# Minibinder mutations at an AbiEi family antitoxin interface

The target was a type IV toxin-antitoxin system AbiEi family antitoxin domain-containing protein from Rhodococcus.

Target sequence: MEEIIRRSEAIRRGLTPSEIRRLVRIGTWTRLSQGIYVPTASYERSDDRTRHAYRARAASANAVKESALSHVSAAVLHGLETWQLPLDAVHLTRNRTGGATRSTARVLHSSRFGEDEVVEIGGVRVLNVARTVVDLAATCRSSTLWSSATTRYATVW

Starting binder: DEEEEELSEEEREELERFKRKIAKSNPDGRKALKELERLLEEENWGESERGRIKRRAFFLLLAYLKNQ

Predicted starting complex, target first:
Amino acid sequence: MEEIIRRSEAIRRGLTPSEIRRLVRIGTWTRLSQGIYVPTASYERSDDRTRHAYRARAASANAVKESALSHVSAAVLHGLETWQLPLDAVHLTRNRTGGATRSTARVLHSSRFGEDEVVEIGGVRVLNVARTVVDLAATCRSSTLWSSATTRYATVW
Amino acid sequence: DEEEEELSEEEREELERFKRKIAKSNPDGRKALKELERLLEEENWGESERGRIKRRAFFLLLAYLKNQ
């Protein structure tokens, strides 16, 4: 499990605000979002999938309460293959209708979902596997990639 | 336009094989398949897109269950 460091927990365990600032300044810790850190060595040693999981957990920690990790970010948390889908942005879905809000680091989707479609993984809210696979299937744009992956996978199975 | 959206007989058979593999995998697989089919029926996609999305969704579910 990709463990993040919450500022509140670090302080509770005896670190001072000054020590936390120093760890970030000298590069021992990497800040992933407001008040959320990871040891830099752990983060940089990790593959793209694991780094995405760190970022997804950090984004979830500061997300609005009516959201859950979705799309490729939910797939990462469930251990689903991502088949070369982009991992540069974290995907969340807010439980309402409307359009998506996009930045380079985050995509916030709007879609209604029931609480029976949400699970907790390591303390974060994630859309369940069925909803995740539907979301990915509906949004994947590379039909050539899907066809190639399907052929290889069917052969193994 | 319509030709690109229609599944071939071979693709339909492949999809049915995926569904059977999912249903046999375990009780969690059967439950996940039922929920997936419900979601696919409730969403308002075009008929042709529905077939493509369904195939992709079953492929992803099967991949997940294989790694359990």
């Amino acid at each position: 499990m990709e463990e993040i460091i919450r500022r509140s927990e670090a302080i509770r365990r005896g670190l001072t605000p000054s020590e936390i600032r120093r760890l970030v300044r000298i590069g021992t810790w990497t800040r992933l979002s407001q008040g959320i850190y990871v040891p830099t060595a752990s983060y940089e040693r990790s593959d793209d999938r694991t780094r995405h999981a760190y970022r997804a957990r950090a984004a979830s920690a500061n997300a609005v309460k009516e959201s859950a990790l979705s799309h490729v970010s939910a797939a990462v948390l469930h251990g689903l293959e991502t088949w070369q889908l982009p991992l540069d942005a974290v995907h969340l879905t807010r439980n309402r209708t409307g359009g998506a809000t996009r930045s380079t680091a985050r995509v916030l989707h709007s879609s209604r979902f029931g609480e029976d479609e949400v699970v907790e993984i390591g303390g974060v809210r994630v859309l369940n596997v069925a909803r995740t696979v539907v979301d990915l299937a509906a949004t994947c744009r590379s039909s050539t990639l899907w066809s190639s992956a399907t052929t290889r996978y069917a052969t193994v199975w | 336009d319509e030709e690109e959206e229609e599944l071939s007989e071979e693709e339909r058979e492949e999809l049915e094989r995926f569904k059977r593999k999912i249903a046999k995998s375990n009780p969690d697989g059967r439950k996940a398949l039922k929920e997936l089919e419900r979601l696919l029926e409730e969403e308002n996609w075009g008929e042709s897109e529905r077939g493509r999305i369904k195939r992709r969704a079953f492929f992803l579910l099967l991949a997940y269950l294989k790694n359990q």

All structures and binding outcomes below were predicted by computation, and none was measured.

## Binder helix 3 and the preceding loop

Y64K, made in the starting design, lowered predicted affinity sharply. The tyrosine, in helix 3 of the binder, had rested against target H78, L80 and V129, and with lysine the complex could no longer be modelled reliably. A flexible, charged side chain was probably a poor substitute for a broad ring on this largely nonpolar patch.

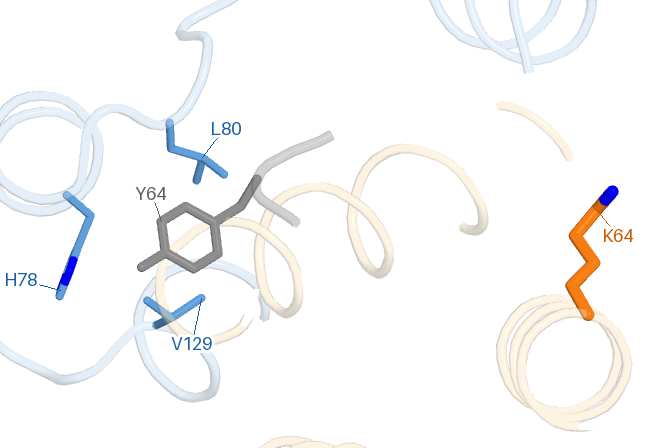
Y64K laid onto the earlier design's pose beside target H78, L80 and V129, with the old side chain gray, the new one orange and target residues blue. Each close-up shows one of several predicted models, with close polar atoms joined by dashes; the text counts only contacts that most of the models share.

I53W+K66M was predicted to be severely damaging. In helix 3, I53 had covered target A137 and A138, while K66 lay against target W157. The variant gave no dependable binding geometry. Tryptophan may have been too bulky for the close approach to the two alanines, but its effect could not be separated from that of the methionine.

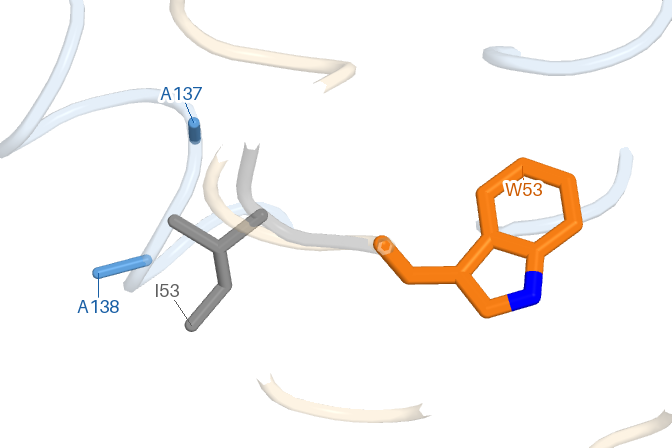
I53W laid onto the earlier design's pose, with target A137 and A138.

W45N+L61H underperformed the starting design by a wide margin in silico. Binder W45, in the loop before helix 3, had lain over target V134 and A138, and L61 had only grazed V129 and V133. No trustworthy complex emerged. Both mutations put polar groups beside nonpolar target surface, so either could have been responsible.

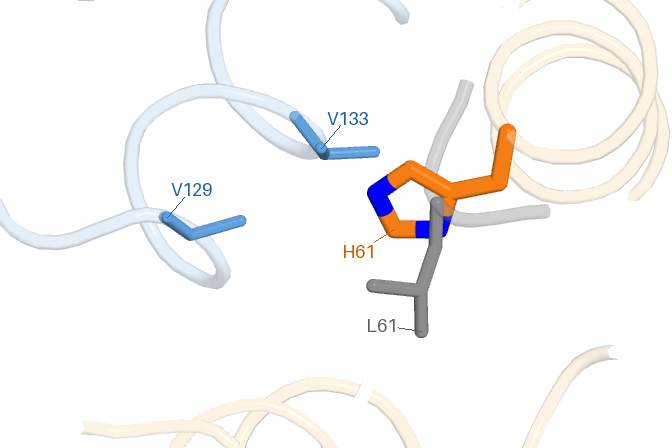
L61H near target V129 and V133.

A63L increased predicted affinity. The binder's alanine had touched target Y153 and made a backbone hydrogen bond to it. Leucine lacked that bond but kept the contact and also reached target W83, suggesting that a larger hydrophobic side chain filled spare room between the aromatic rings. This variant became the running best.

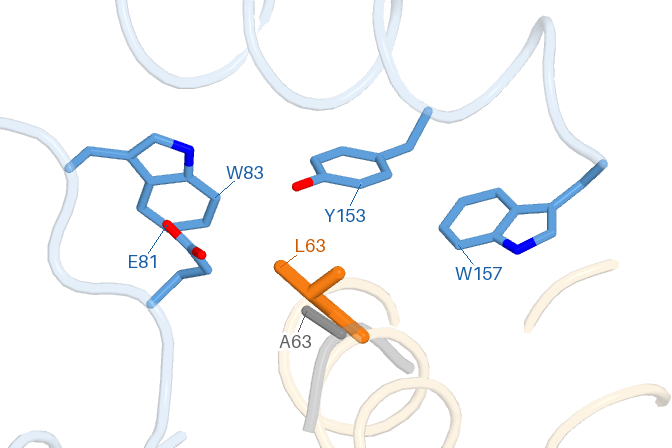
A63L among target E81, W83, Y153 and W157.

## Binder helix 2 and the neighbouring helices

L39M+R52A was predicted to be tolerated, with no clear gain, and was not carried forward. In helix 2, methionine kept the leucine's contacts with target A130, R131 and V134 and added E117. R52A took a positive charge away from the vicinity of target R141, leaving an alanine without a lasting partner. Binder R56 also shifted its hydrogen bond from the backbone of target C140 to that of A137. Any relief of charge repulsion brought no net benefit.

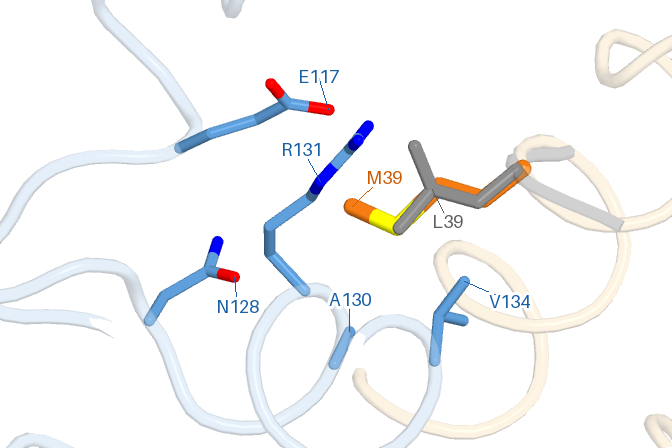
L39M with target E117, N128, A130, R131 and V134.

With K21R+E35R, predicted affinity fell steeply and the binder could not be placed with any certainty. In the running best, K21 in helix 1 had made no persistent contact, whereas E35 in helix 2 had hydrogen-bonded to target N128. Arginine at 35 might have been expected to suit the nearby acidic target residues D116 and E117. Its length or its proximity to target R131 may have counted against it, although K21R could not be excluded as a cause.

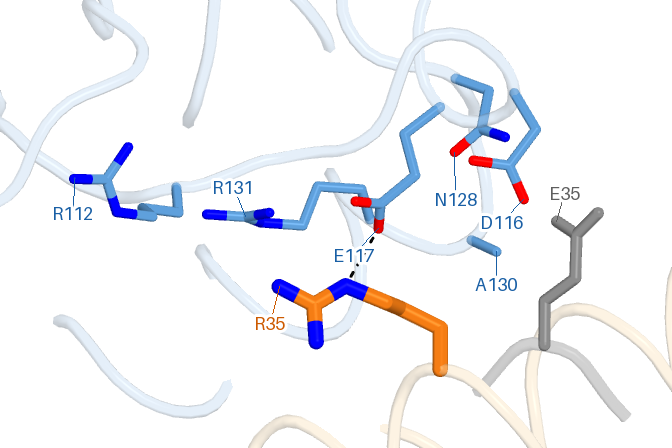
E35R amid target R112, D116, E117, N128, A130 and R131.

A57F+Y64W was predicted to be highly damaging. Binder A57 had sat against target V133 and V134, and Y64 against H78, L80 and V129. With both of these helix 3 residues enlarged, no reliable complex was obtained. Alanine to phenylalanine was much the greater change in size and may have held the helix off the target, but this pair alone could not establish that.

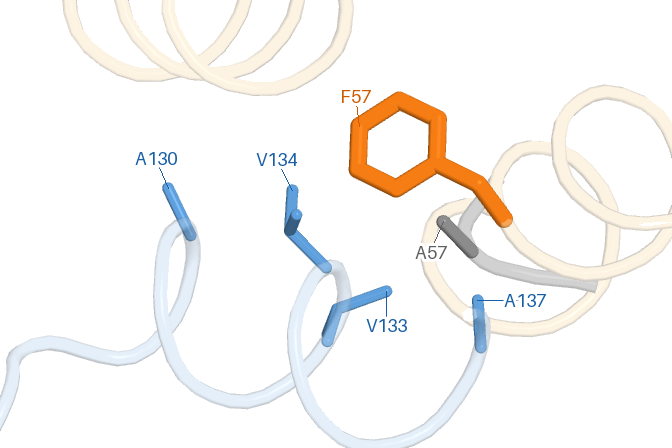
A57F facing target A130, V133, V134 and A137.

E42D+Y64W outperformed the running best in silico and replaced it. Tryptophan retained the tyrosine's contacts with target H78, L80 and V129 and added a hydrogen bond to the H78 backbone, which its indole NH is suited to donate. Binder L36 gained contact with V134, L61 with V129, and L63 traded W83 for W157.

Binder position 42, in helix 2, had no regular partner before or after, so the tryptophan was the likelier contributor, though it was not tested alone. Its acceptance here also pointed to A57F as the problem in the previous variant.

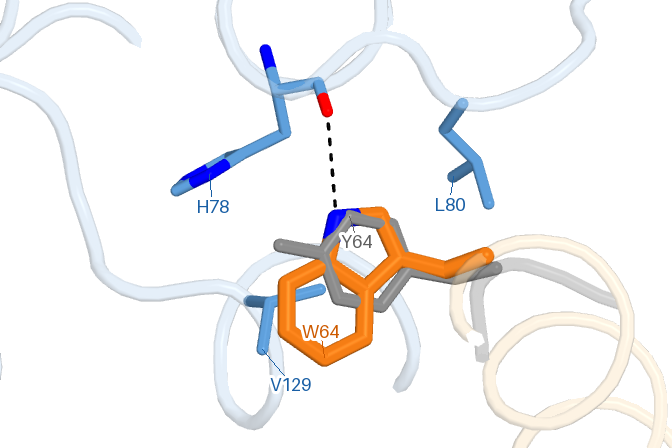
Y64W beside target H78, L80 and V129.

Predicted affinity was higher again with E35Q+L36I, which became the running best. Glutamine settled against target A130, which the glutamate had only brushed in the preceding design, and isoleucine added A130 to the leucine's contacts with V133 and V134. Elsewhere, binder W45 moved from V134 to A138, L39 left A130, and R38 lost a salt bridge to target E117. Removing a negative charge near target D116 and E117 may have helped, as may a closer fit over A130, but the two mutations were not separated.

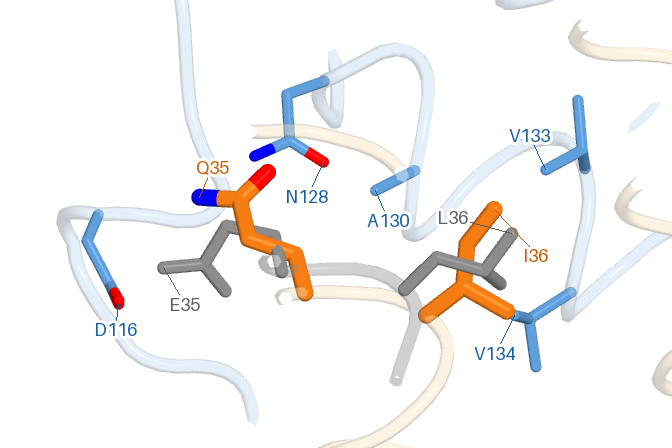
L36I and E35Q with target D116, N128, A130, V133 and V134.

L39A+L62N caused a large decrease in predicted affinity. Alanine at binder position 39 still touched target V134 but no longer reached R131. In helix 3, asparagine only skimmed target Y153 and W157, where leucine had leaned on W157. Binder L60 lost L136, L63 lost E81, and W64 lost its hydrogen bond to H78. A new E43 salt bridge to target R131 and an F18 contact with Y153 did not compensate. Hydrophobic surface had been removed at two separate sites, and either loss could have loosened the fit.

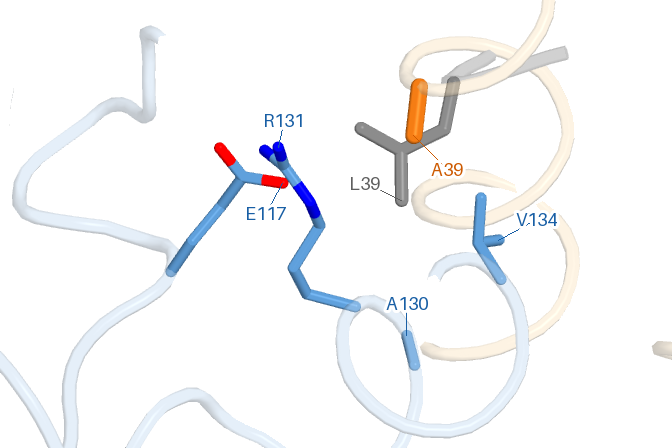
L39A with target E117, A130, R131 and V134.

## The middle and end of binder helix 3

R55F+W64Y left predicted affinity essentially unchanged and was not kept. Phenylalanine made only a glancing contact with target T150, from a position that had previously had no stable partner. Tyrosine covered H78, L80 and V129 without the backbone hydrogen bond, while binder Q35 gained a hydrogen bond to N128 and R56 gained one to the A137 backbone. Either large aromatic residue thus appeared workable at 64, and the tryptophan's hydrogen bond seemed dispensable in this setting.

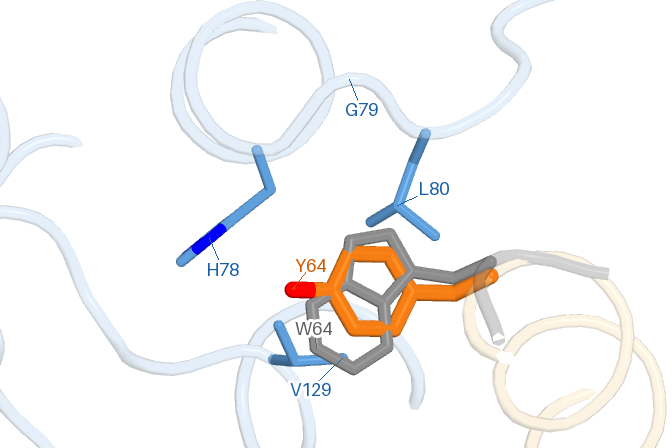
W64Y beside target H78, G79, L80 and V129.

L62E+L63V fell far below the running best in silico. Glutamate at binder position 62 contacted target Y153 in place of W157, and valine at 63 kept E81 and gained W83 but lost Y153 and W157. Binder K66 also came away from W157, and F59 from W146. The helix appeared to have lost much of its hold on the target's aromatic residues, whether through the new charge, the shorter side chain or both.

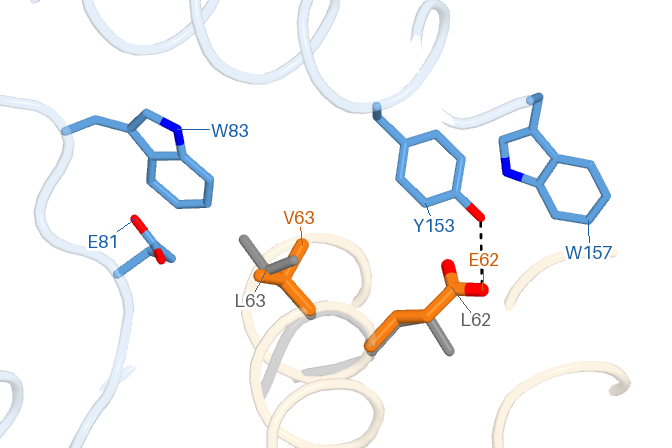
L63V and L62E with target E81, W83, Y153 and W157.

## The binder's N-terminal region and helix 3

E2L+K21V was predicted to be tolerated but offered no advantage, so the running best stood. Binder E2, in the N-terminal loop, gave up a salt bridge to target R141, and position 21 lost its faint contact with W157. Neither new side chain engaged the target consistently, and binder K66 also left W157. These peripheral interactions seemed to contribute little, as is common for solvent-exposed charge pairs.

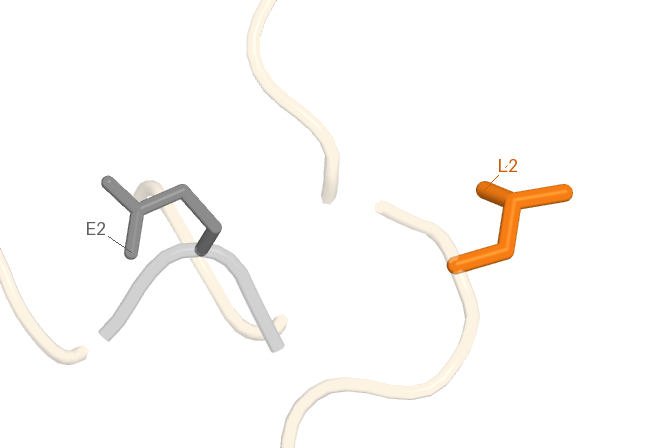
E2L, with the old binder laid onto the new pose and no target residue close enough to be drawn.

Predicted affinity held level with D1S+I53V, which was not adopted. The binder's first residue made no sustained contact as either aspartate or serine. Valine at 53 covered target A137 and A138 as isoleucine had, and binder W45 regained V134. A slightly smaller branched side chain was apparently enough for this surface.

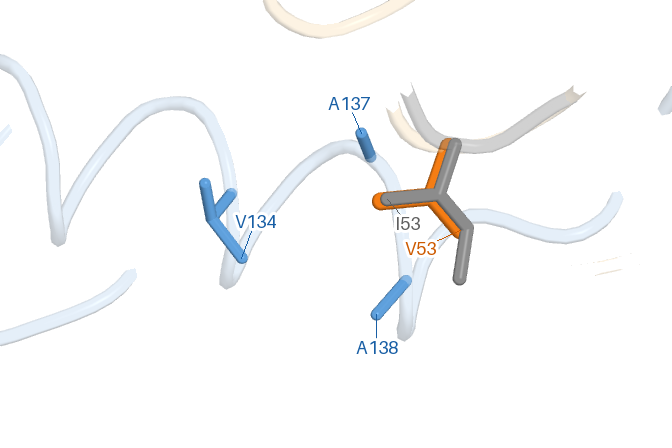
I53V with target V134, A137 and A138.

For D1E+W64V, predicted affinity was lower. Binder position 1 again stayed free of the target. Valine at 64 reached only target L80, losing V129 and the hydrogen bond to H78. Binder L60 lost L136, and L63 exchanged E81 for A149. The shrinkage at 64 was the more plausible cause: hydrophobicity alone did not seem sufficient where tyrosine and tryptophan had spanned the whole patch.

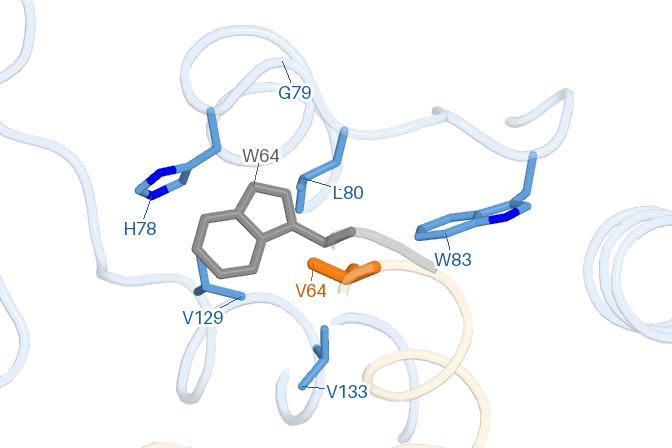
W64V with target H78, G79, L80, W83, V129 and V133.

D1S+A57V was predicted to be strongly damaging. Position 1 remained unengaged and valine touched the same target V133 and V134 as alanine, but the surrounding contacts shifted. Binder I53 lost A137, L63 lost E81, and W64 lost its hydrogen bond. New hydrogen bonds from Q35 to N128 and from R56 to the C140 backbone, along with an L62 contact with Y153, did not make up for this.

Since D1S had been tolerated alongside I53V, A57V was the probable cause. Together with the phenylalanine variant, it suggested that extra bulk at 57 kept helix 3 from seating properly.

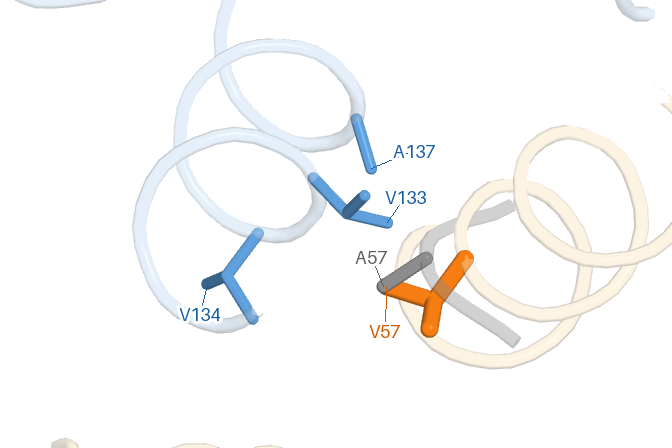
A57V facing target V133, V134 and A137.

I53V alone performed on a par with the running best in silico and was not retained. The binder's contacts with target A137 and A138 were preserved, supporting the view that isoleucine's extra carbon added little here.

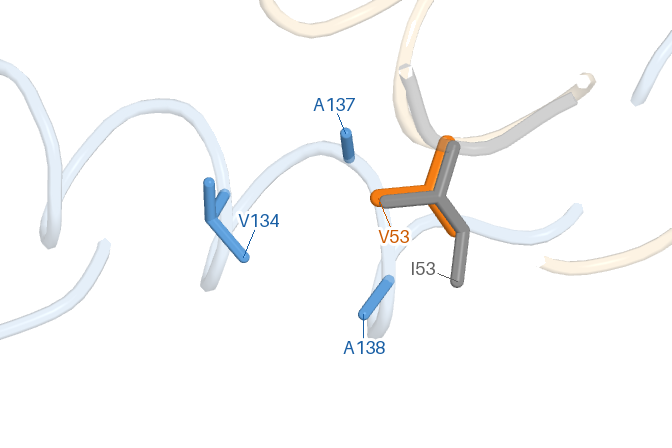
The single mutation I53V with target V134, A137 and A138.

L63V alone made no appreciable difference to predicted affinity, and leucine stayed. Valine kept target E81 and Y153 while giving up W157. This implicated L62E, alone or in combination with the valine, in the earlier large drop. It also agreed with the asparagine variant in suggesting that binder position 62 suited a hydrophobic residue.

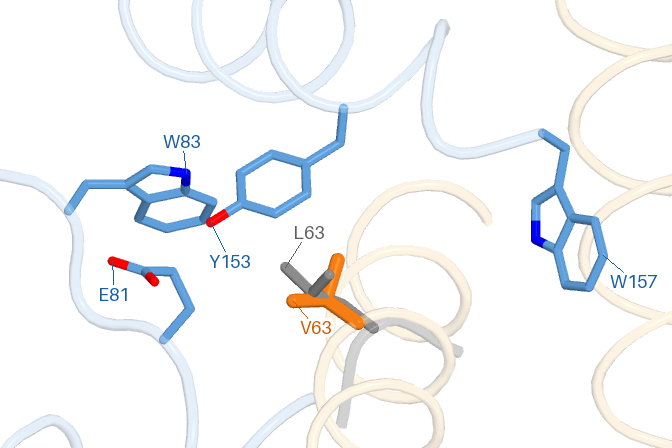
L63V with target E81, W83, Y153 and W157.

## The final complex

The best design overall carried E35Q+L36I+E42D+A63L+Y64W. Its predicted affinity was far higher than that of the starting design, and its interface was modelled with confidence.

Final binder: DEEEEELSEEEREELERFKRKIAKSNPDGRKALKQIERLLEDENWGESERGRIKRRAFFLLLLWLKNQ

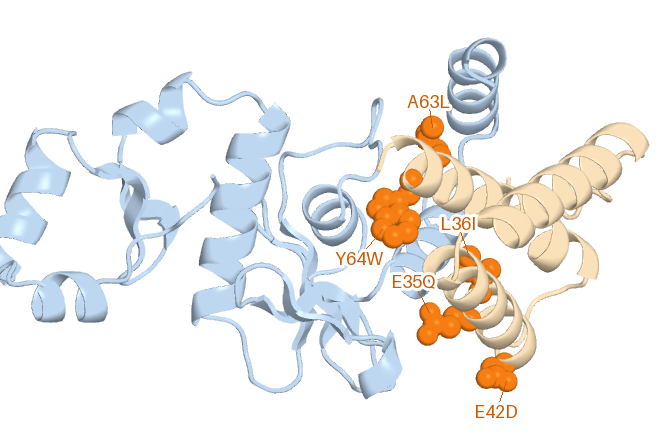
The whole final complex, with the target pale blue, the binder pale orange and the side chains that differ from the start as orange spheres.

## What the target wanted from a binder

The predictions favored a mainly hydrophobic interface carried by binder helix 3. Position 64 did best with a large aromatic residue, tryptophan or tyrosine, across target H78, L80 and V129. Leucine at 63 improved on alanine beside Y153, and valine served about as well. Leucine was favored at 62 against W157, isoleucine or valine at 53 over A137 and A138, and a small alanine at 57 against V133 and V134. Binder F59 and L60 contacted the region around target W146, as did R56, but none of the three was varied.

On helix 2, the predictions favored neutral glutamine at 35 together with isoleucine at 36 over target A130, and leucine or methionine at 39 against R131 and V134. Binder W45 extended this nonpolar face to A138. Positions 1 and 2 appeared to matter little.

The clearest things to avoid, by prediction, were lysine or a small side chain at 64, added bulk at 57, and polar or charged residues at 62. Tryptophan at 53, arginine at 35, alanine at 39 and polar replacements at 45 or 61 were also suspect, although each appeared only in a damaging pair. Side-chain size and nonpolar fit generally counted for more in the models than added hydrogen bonds or peripheral salt bridges.